Engineer: The target's only tryptophan sits in a helix at the binding site, beside a strand near the start of the chain. The protein is a bacterial RNA-binding S4 domain-containing protein, and the binder is an antibody Fv, numbered sequentially along each chain.

Target: MTELKEIFINTETINLDQFLKWSGIFSTGGEAKIAITEGNVKVNGEIETKRSRKLKVSDMVEVNGNRLLVNRR

Starting antibody: VH: EVQLVESGGGVVQPGGSLRLSCAASGFILRDGFIHWVRQAPGKGLEWVSVIYGRAGKIYYADSVKGRFSISRDDSKNSLYLQMNSLRTEDTALYYCAKAKSRRSGFITTVTGGMDVWGQGTTVTVSS VL: QSVLTQPPSASGTPGQRVTISCSGSSSNIGSNSVNWYQQLPGTAPKLLIYSNNKRPSGVPDRFSGSKSGTSASLAISGLQSEDEADYYCAAWDSNLATVFGGGTKLTVL

Computed backbone of the complex, before any changes:
């Protein structure tokens, strides 16, 4: 049971680990780091293990049954 | 009040073109997930396309890929569906519809359920 | 053919409970929320159920939805004559395209 969440960022890009913390899916950067490095995060349908992967508007992040769409005002 | 109003339907011959419009009021169109959905006479609902996000990410049904193009004019708060190479099976009532969303701070939850529909505009393709 | 499978028709008498099934796959219903639409004759579809089992404001609580695996069900209890309409299930697929069921014509006898 998943819905889509649009996460509005304030910058042109955001690193994956920062995005996951910003989204509130994880309480700490350490939790986000572990999820990424263990291969539990997808970006645009592909597993991503680099914390520093730059995300831009319209990128889709999947983690823990959540779909997070990057958006910007 | 949130509203969508379609226009631009008409009668064309096979191979012809037509441009549909969807004017939005009561919300900023660019912020929504906006769909085109069609319904052939006496038939069920068929999804046609969606546009969403600031960059305007777009998906089309296989049946219309390469023939239809969706676009958005943010200054007019309007959405367009350019239909080329029309076929008799494209005959339908065309709706635009907005996905239900709920905003809390910098997070918007989108459900996929379409809670705002226009009245539709009729397209007839016949020779 | 529609991607989601619904019975083409259903019927009941006033006051009874009717269910309408909707069958999909792991790539749509199995992974995504199900929505239901009511379409009265000559009108645009109206969102009846979203997020599997939630009702928009103004939808009576005699309408309920459920989901199990790759299947979903709409239940209408206390059937009324004004419930005579076409009912469609829908879900996102893996690409955020929407897939619809073929529709069920509900007749109130």
């Amino acid at each position: 049971m998943t819905e889509l969440k649009e996460i509005f960022i304030n910058t042109e890009t955001i690193n994956l680990d920062q995005f996951l913390k910003w989204s509130g899916i994880f309480s700490t950067g350490g939790e986000a780091k572990i999820a990424i490095t263990e291969g539990n995060v997808k970006v645009n349908g592909e597993i991503e293990t680099k914390r520093s992967r730059k995300l831009k508007v319209s990128d889709m992040v999947e983690v823990n049954g959540n779909r997070l769409l990057v958006n910007r005002r | 009040e949130v509203q969508l109003v379609e226009s631009g339907g008409g009668v064309v011959q096979p191979g012809g073109s037509l441009r549909l419009s969807c004017a939005a009021s009561g919300f900023i169109l660019r912020d929504g997930f906006i769909h085109w959905v069609r319904q052939a006479p006496g038939k069920g609902l068929e999804w046609v396309s969606v546009i969403y996000g600031r960059a305007g990410k777009i998906y089309y049904a296989d049946s219309v890929k390469g023939r239809f193009s969706i676009s958005r004019d943010d200054s007019k708060n309007s959405l367009y569906l350019q239909m080329n190479s029309l076929r008799t099976e494209d005959t339908a009532l065309y709706y635009c519809a907005k996905a239900k969303s709920r905003r809390s701070g910098f997070i918007t939850t989108v459900t996929g359920g379409m809670d705002v529909w226009g009245q539709g505009t009729t397209v007839t393709v016949s020779s | 053919q529609s991607v989601l499978t619904q019975p083409p028709s259903a019927s009941g008498t006033p006051g009874q409970r009717v269910t309408i099934s909707c069958s999909g796959s792991s790539s749509n219903i199995g992974s995504n929320s199900v929505n239901w639409y009511q379409q009265l004759p000559g009108t645009a579809p109206k969102l009846l159920i979203y997020s599997n089992n939630k009702r928009p404001s103004g939808v009576p609580d005699r309408f309920s939805g459920s989901k199990s695996g790759t299947s979903a069900s709409l239940a209408i209890s206390g059937l009324q004559s004004e419930d005579e309409a076409d009912y469609y299930c829908a879900a996102w697929d893996s690409n955020l395209a929407t897939v619809f069921g073929g529709g069920t014509k509900l007749t109130v006898l």

Analyst: All structures and outcomes here come from computational prediction, so real binding may differ. Initially, heavy-chain CDR-H3 runs along that strand, making backbone hydrogen bonds to the target's Leu4, Glu6 and Phe8.

Engineer: The first design changes heavy-chain phenylalanine 33 to tryptophan and threonine 108 to lysine. Phe33 rests against the target's Leu4, Glu6 and Leu69, while Thr108 bonds to Glu6 backbone to backbone. What happens?

Analyst: The predicted effect is strongly positive, and this becomes the baseline, the best design so far. Trp33 keeps Leu4 and hydrogen-bonds to Glu6. Lys108 retains the backbone bond and adds a salt bridge to Glu6. Giving that carboxylate two partners plausibly helps, though neither mutation can be credited alone.

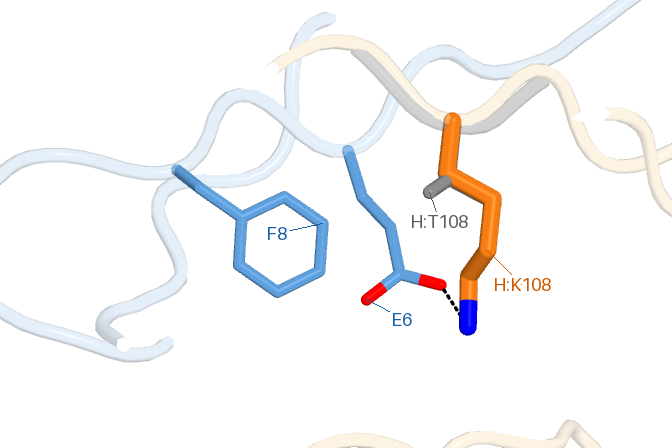
Heavy-chain threonine 108 to lysine, with the old side chain gray, the new one orange and the target's Glu6 and Phe8 blue. Throughout, dashed lines are the polar contacts of just the one model drawn; the description keeps to bonds found in a majority of the models.

Engineer: What about light-chain asparagine 52 to aspartate? This CDR-L2 residue has no stable contact with the target.

Analyst: The predicted effect is neutral, so the baseline stands. Asp52 finds no partner either, which probably explains the tolerance.

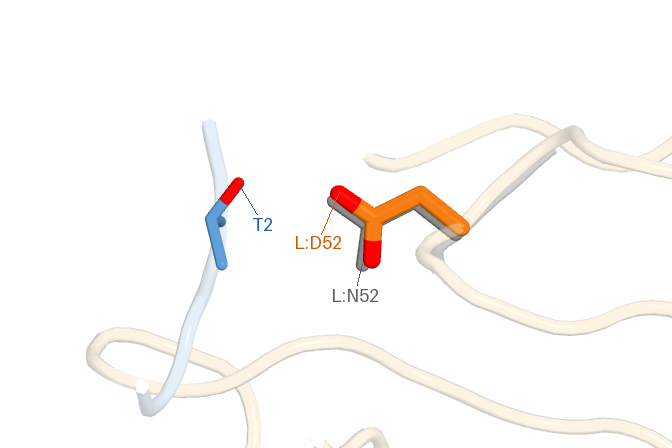
Light-chain asparagine 52 to aspartate, with the target's Thr2.

Engineer: Light-chain Ser33, in CDR-L1, hydrogen-bonds to the target's Thr2. How does serine 33 to arginine fare?

Analyst: It is a better predicted binder and becomes the baseline. Arg33 lies against Thr2 and Glu3, bonds to the Met1 backbone and forms a salt bridge with Glu3. Its length and positive charge seem suited to this acidic spot. Light-chain Trp92 also gains contact with the target's Arg67.

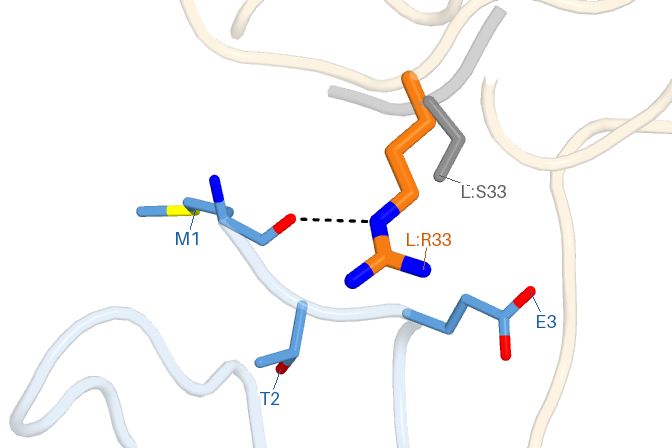
Light-chain serine 33 to arginine, with the target's Met1, Thr2 and Glu3.

Engineer: Heavy-chain Val110 bonds to the target's Leu4 backbone and nestles against Leu4 and Glu6. And valine 110 to phenylalanine?

Analyst: The predicted effect is strongly negative. Phe110 keeps Leu4 but loses Glu6. Elsewhere in the loop, Phe106 leaves the target's Ile7, and Thr109 and Thr111 leave Glu3. The ring may be too bulky for the loop to sit properly.

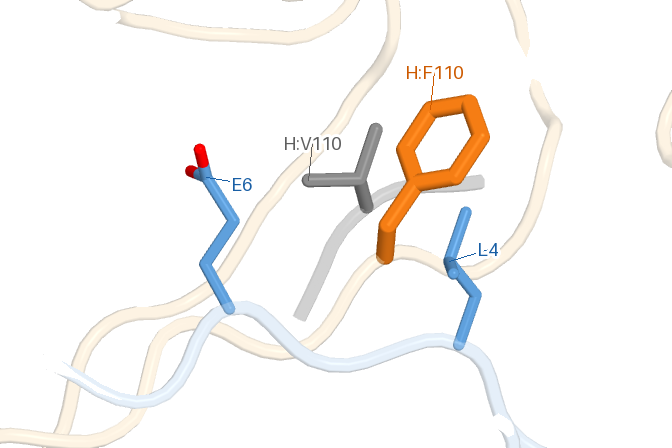
Heavy-chain valine 110 to phenylalanine, with the target's Leu4 and Glu6.

Engineer: In CDR-H2, heavy-chain Tyr52 leans on the target's Leu69. What does tyrosine 52 to asparagine do?

Analyst: Predicted binding is about the same, and the baseline stays. Asn52 only grazes Glu6 and Asn71, but heavy-chain Trp33 and Ala55 move onto Leu69, perhaps compensating for the missing ring.

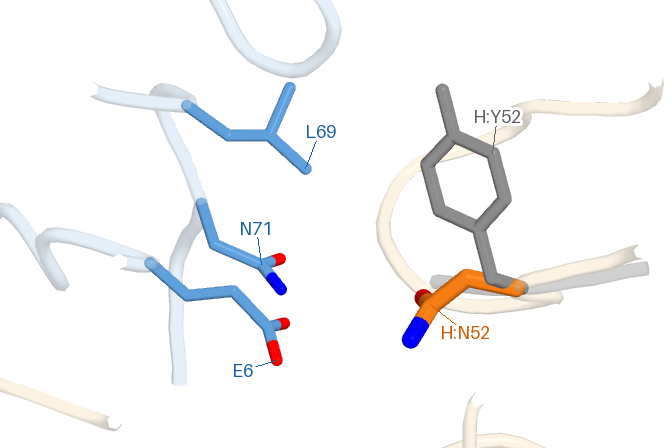
Heavy-chain tyrosine 52 to asparagine, with the target's Glu6, Leu69 and Asn71.

Engineer: Light-chain Tyr50, a framework residue, just brushes the target's Glu3. How about tyrosine 50 to arginine?

Analyst: That design is a much poorer predicted binder. Arg50 makes no lasting contact, light-chain Ser51 loses its hydrogen bond to Glu3, and Arg33 lets go of Met1 and Thr2. The tyrosine may support those neighbors, and a nearby acid evidently does not guarantee a salt bridge.

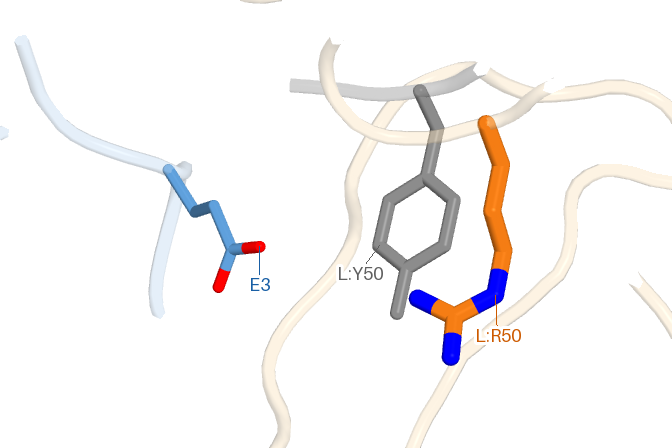
Light-chain tyrosine 50 to arginine, with the target's Glu3.

Engineer: Take heavy-chain lysine 57 to glutamine together with threonine 109 to aspartate. Lys57 skims the target's Ser58, and Thr109 sits against Glu3.

Analyst: The pair has a large negative predicted effect. Gln57 gains a hydrogen bond to Ser58, but Asp109 leaves Glu3 and only grazes Leu4. Heavy-chain Phe106 loses Ile7 and Thr111 loses Glu3. Repulsion between Asp109 and Glu3 could contribute, but the two mutations cannot be separated here.

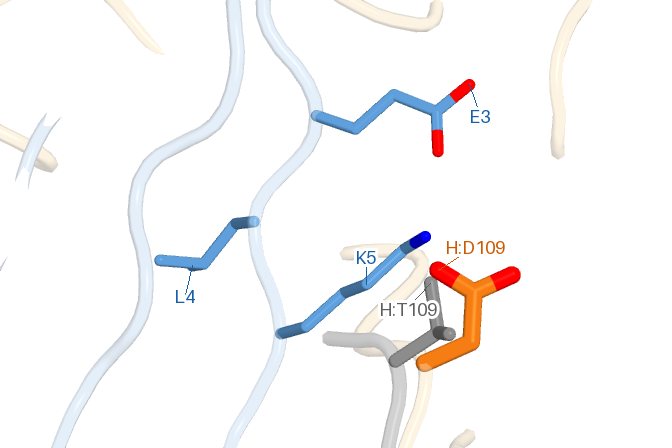
Heavy-chain threonine 109 to aspartate, with the target's Glu3, Leu4 and Lys5.

Engineer: And heavy-chain threonine 109 to serine alone, at that same contact with Glu3?

Analyst: It is a far poorer predicted binder. Ser109 hydrogen-bonds to Glu3, yet the same Phe106 and Thr111 contacts disappear. Charge cannot explain this one. Both serine and aspartate lack threonine's beta branching, which favors an extended backbone and may keep the loop aligned.

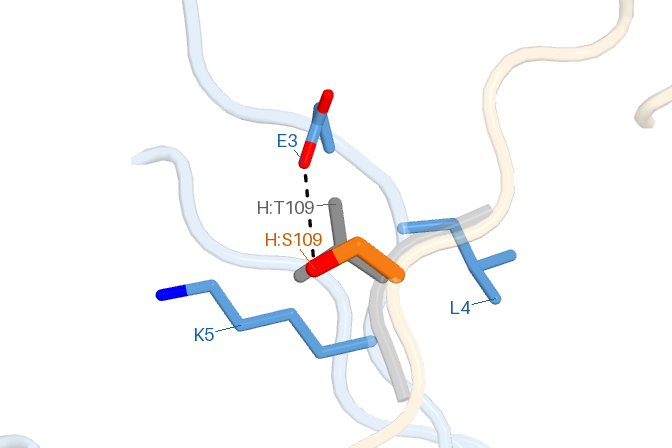
Heavy-chain threonine 109 to serine, with the target's Glu3, Leu4 and Lys5.

Engineer: Light-chain Leu96, in CDR-L3, lightly touches the target's Leu4, Met60 and Arg67 in the baseline. What comes of leucine 96 to isoleucine?

Analyst: The predicted effect is sharply negative. Ile96 makes the same faint contacts, so they do not explain it. Elsewhere, heavy-chain Thr111 and light-chain Ser51 lose Glu3, and Arg33 loses its Met1 bond, suggesting an indirect shift.

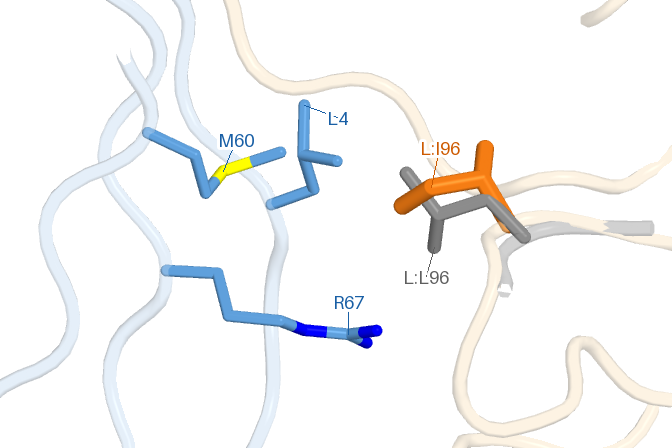
Light-chain leucine 96 to isoleucine, with the target's Leu4, Met60 and Arg67.

Engineer: Light-chain Trp92 lies against the target's Leu4 and Arg67. How does tryptophan 92 to glutamate turn out?

Analyst: It gives a much poorer predicted binder. Glu92 engages nothing consistently, not even Arg67. Light-chain Asn32 also loses its bond to Arg67, and Arg33 slips off Met1 and Thr2. A carboxylate is probably a poor substitute for a broad ring covering Leu4.

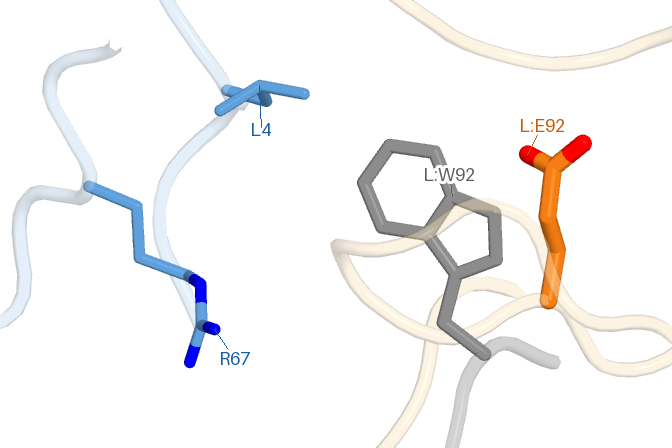
Light-chain tryptophan 92 to glutamate, with the target's Leu4 and Arg67.

Engineer: Heavy-chain Phe106 touches the target's Ile7 and Trp22 and bonds to the Phe8 backbone. What about phenylalanine 106 to glycine?

Analyst: The predicted effect is strongly negative. The pose is too uncertain to describe contacts. Glycine removes the hydrophobic side chain and adds flexibility, and either could loosen the loop.

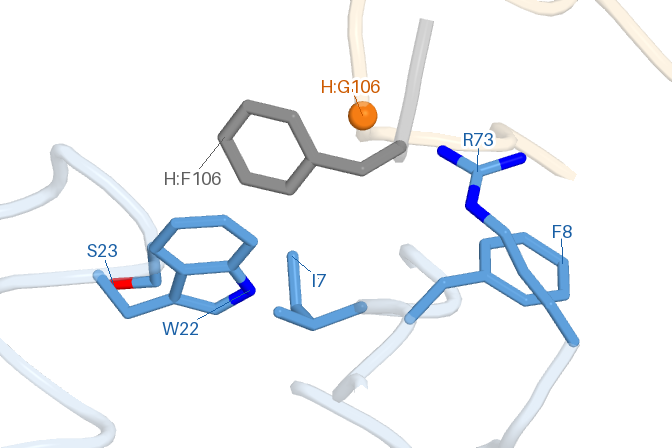
Heavy-chain phenylalanine 106 to glycine, with the target's Ile7, Phe8, Trp22, Ser23 and Arg73.

Engineer: And heavy-chain phenylalanine 106 to leucine, facing the same Ile7 and Trp22?

Analyst: This is a poorer predicted binder than the baseline, though the drop is smaller than with glycine. Leu106 keeps the backbone bond and Trp22 but misses Ile7. The site seems to favor a hydrophobic group large enough to span both.

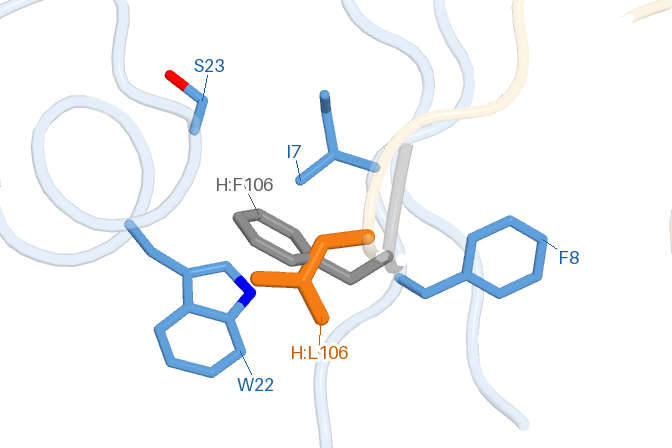
Heavy-chain phenylalanine 106 to leucine, with the target's Ile7, Phe8, Trp22 and Ser23.

Engineer: Light-chain Ser51 hydrogen-bonds to the target's Glu3. What follows from serine 51 to aspartate?

Analyst: A large negative predicted effect. Asp51 holds no contact, heavy-chain Thr111 loses Glu3, and light-chain Arg33 loses Met1 and Thr2. Replacing a hydrogen-bond donor with a like charge probably repels Glu3. The same acid is tolerated next door at position 52, which has no bond to lose.

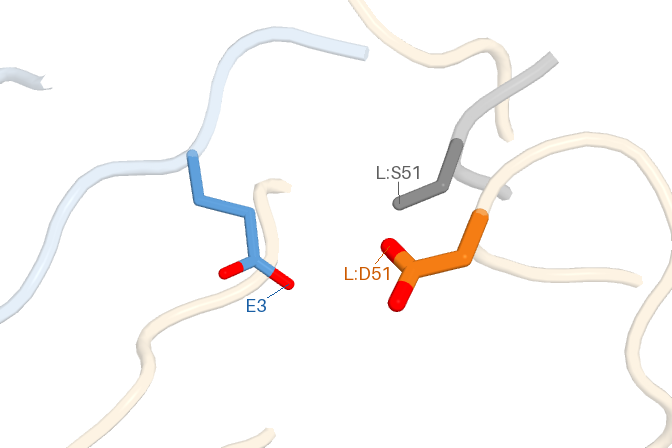
Light-chain serine 51 to aspartate, with the target's Glu3.

Engineer: Light-chain Asp93, in CDR-L3, has no regular partner on the target. How does aspartate 93 to leucine do?

Analyst: The predicted effect is positive, and this is the new baseline. Leu93 bonds through its backbone to the target's Arg67, while light-chain Asn32 and Trp92 give up that residue. In the heavy chain, Arg54 gains Val57, and Ala55 and Lys57 bond to Ser58. The leucine side chain shows no packing on the target, so the benefit may come from a resettled interface.

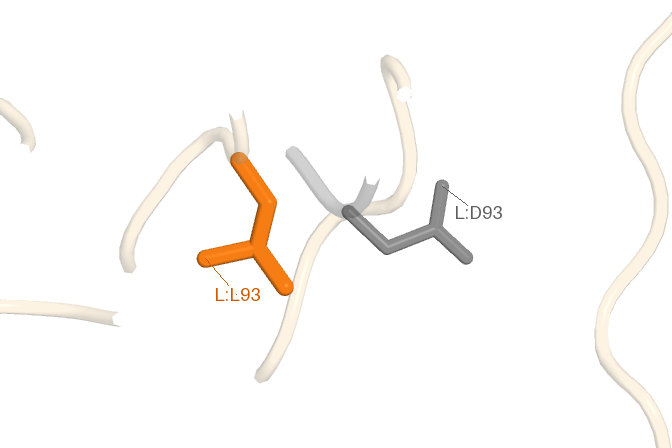
Light-chain aspartate 93 to leucine, with no target residue close enough to be drawn.

Engineer: Its neighbor, light-chain Ser94, grazes the target's Met1 and Arg67. And serine 94 to phenylalanine?

Analyst: The predicted effect is negligible, so the baseline keeps serine. Phe94 spreads over Met1, Glu62, Gly65, Asn66 and Arg67. That mostly polar surface may offer little reward for an aromatic ring.

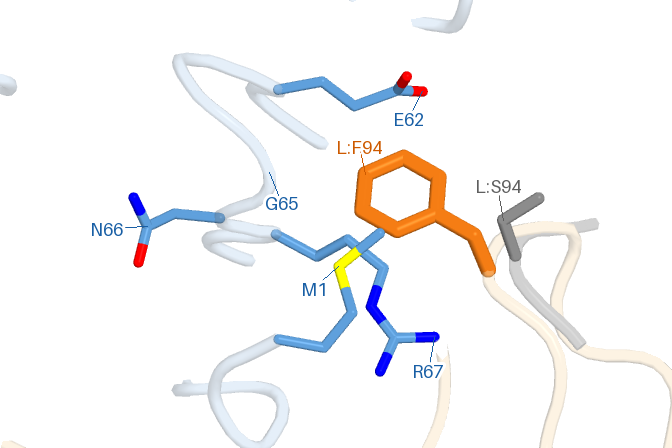
Light-chain serine 94 to phenylalanine, with the target's Met1, Glu62, Gly65, Asn66 and Arg67.

Engineer: Back to heavy-chain Val110, against the target's Leu4 and Glu6. What about valine 110 to histidine?

Analyst: The design is a far poorer predicted binder. His110 keeps valine's contacts and adds a hydrogen bond to Glu6, but heavy-chain Trp33 loses its own bond there, and light-chain Ser51 loses Glu3. As with phenylalanine, a ring seems to disturb a position suited to a compact, branched residue.

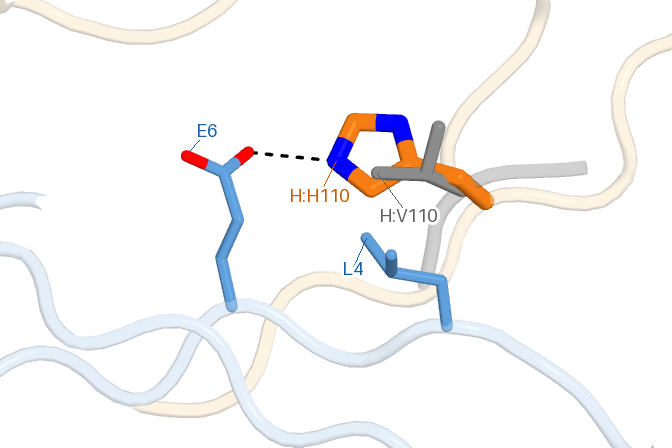
Heavy-chain valine 110 to histidine, with the target's Leu4 and Glu6.

Engineer: Heavy-chain Trp33 covers the target's Leu4 and hydrogen-bonds to Glu6. How does tryptophan 33 to valine fare?

Analyst: Its predicted effect is strongly negative. Val33 hardly reaches Glu6 and loses Leu4, while CDR-H2 loses its hydrogen bonds to Ser58. A large aromatic appears important here, though this does not show how much tryptophan gains over the original phenylalanine.

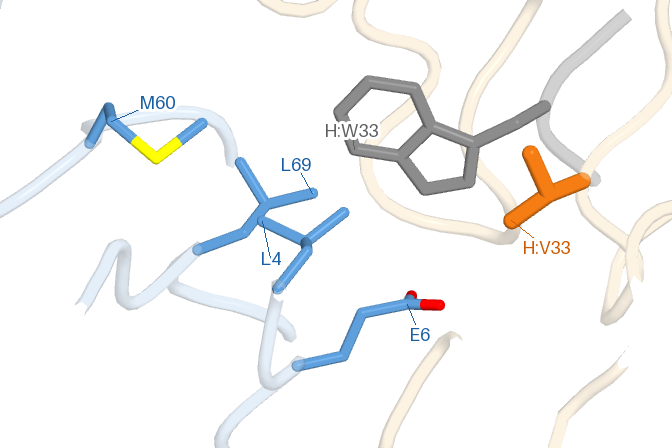
Heavy-chain tryptophan 33 to valine, with the target's Leu4, Glu6, Met60 and Leu69.

Engineer: Which design is best overall?

Analyst: The one combining heavy-chain Trp33 and Lys108 with light-chain Arg33 and Leu93. It is a far better predicted binder than the start, with a confidently modelled interface.

Final antibody: VH: EVQLVESGGGVVQPGGSLRLSCAASGFILRDGWIHWVRQAPGKGLEWVSVIYGRAGKIYYADSVKGRFSISRDDSKNSLYLQMNSLRTEDTALYYCAKAKSRRSGFIKTVTGGMDVWGQGTTVTVSS VL: QSVLTQPPSASGTPGQRVTISCSGSSSNIGSNRVNWYQQLPGTAPKLLIYSNNKRPSGVPDRFSGSKSGTSASLAISGLQSEDEADYYCAAWLSNLATVFGGGTKLTVL

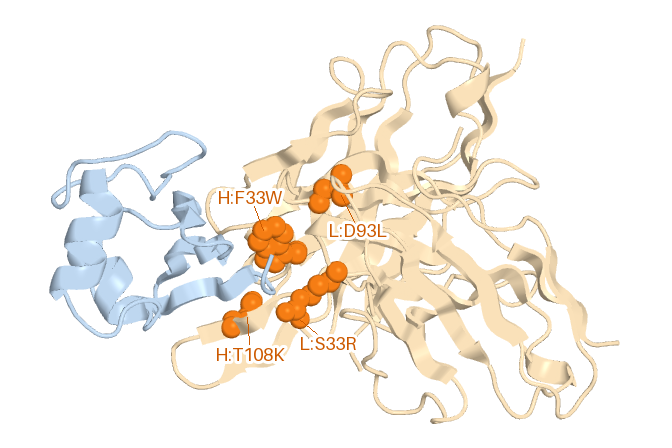
The final complex, with the target pale blue, the antibody pale orange and side chains that differ from the start as orange spheres.

Engineer: So what does this target want from a binder?

Analyst: The predictions favor a CDR-H3 paired with the target's backbone at Leu4, Glu6 and Phe8, with heavy-chain Phe106 spanning Ile7 and Trp22, and small branched residues, Thr109 and Val110, along the strand. They favor aromatic cover for Leu4 from heavy-chain Trp33 and light-chain Trp92. The target's glutamates suit positive charges and hydrogen-bond donors: heavy-chain Lys108 and Trp33 for Glu6, and light-chain Arg33 and Ser51 for Glu3. In the light chain, leucine is preferred to aspartate at 93, and Tyr50 and Leu96 are best kept despite their faint contacts.

They disfavor acids facing Glu3, rings at heavy-chain 110, and small side chains in place of the aromatics at heavy-chain 33 and 106. They also warn against gaining one hydrogen bond at the cost of the surrounding contacts.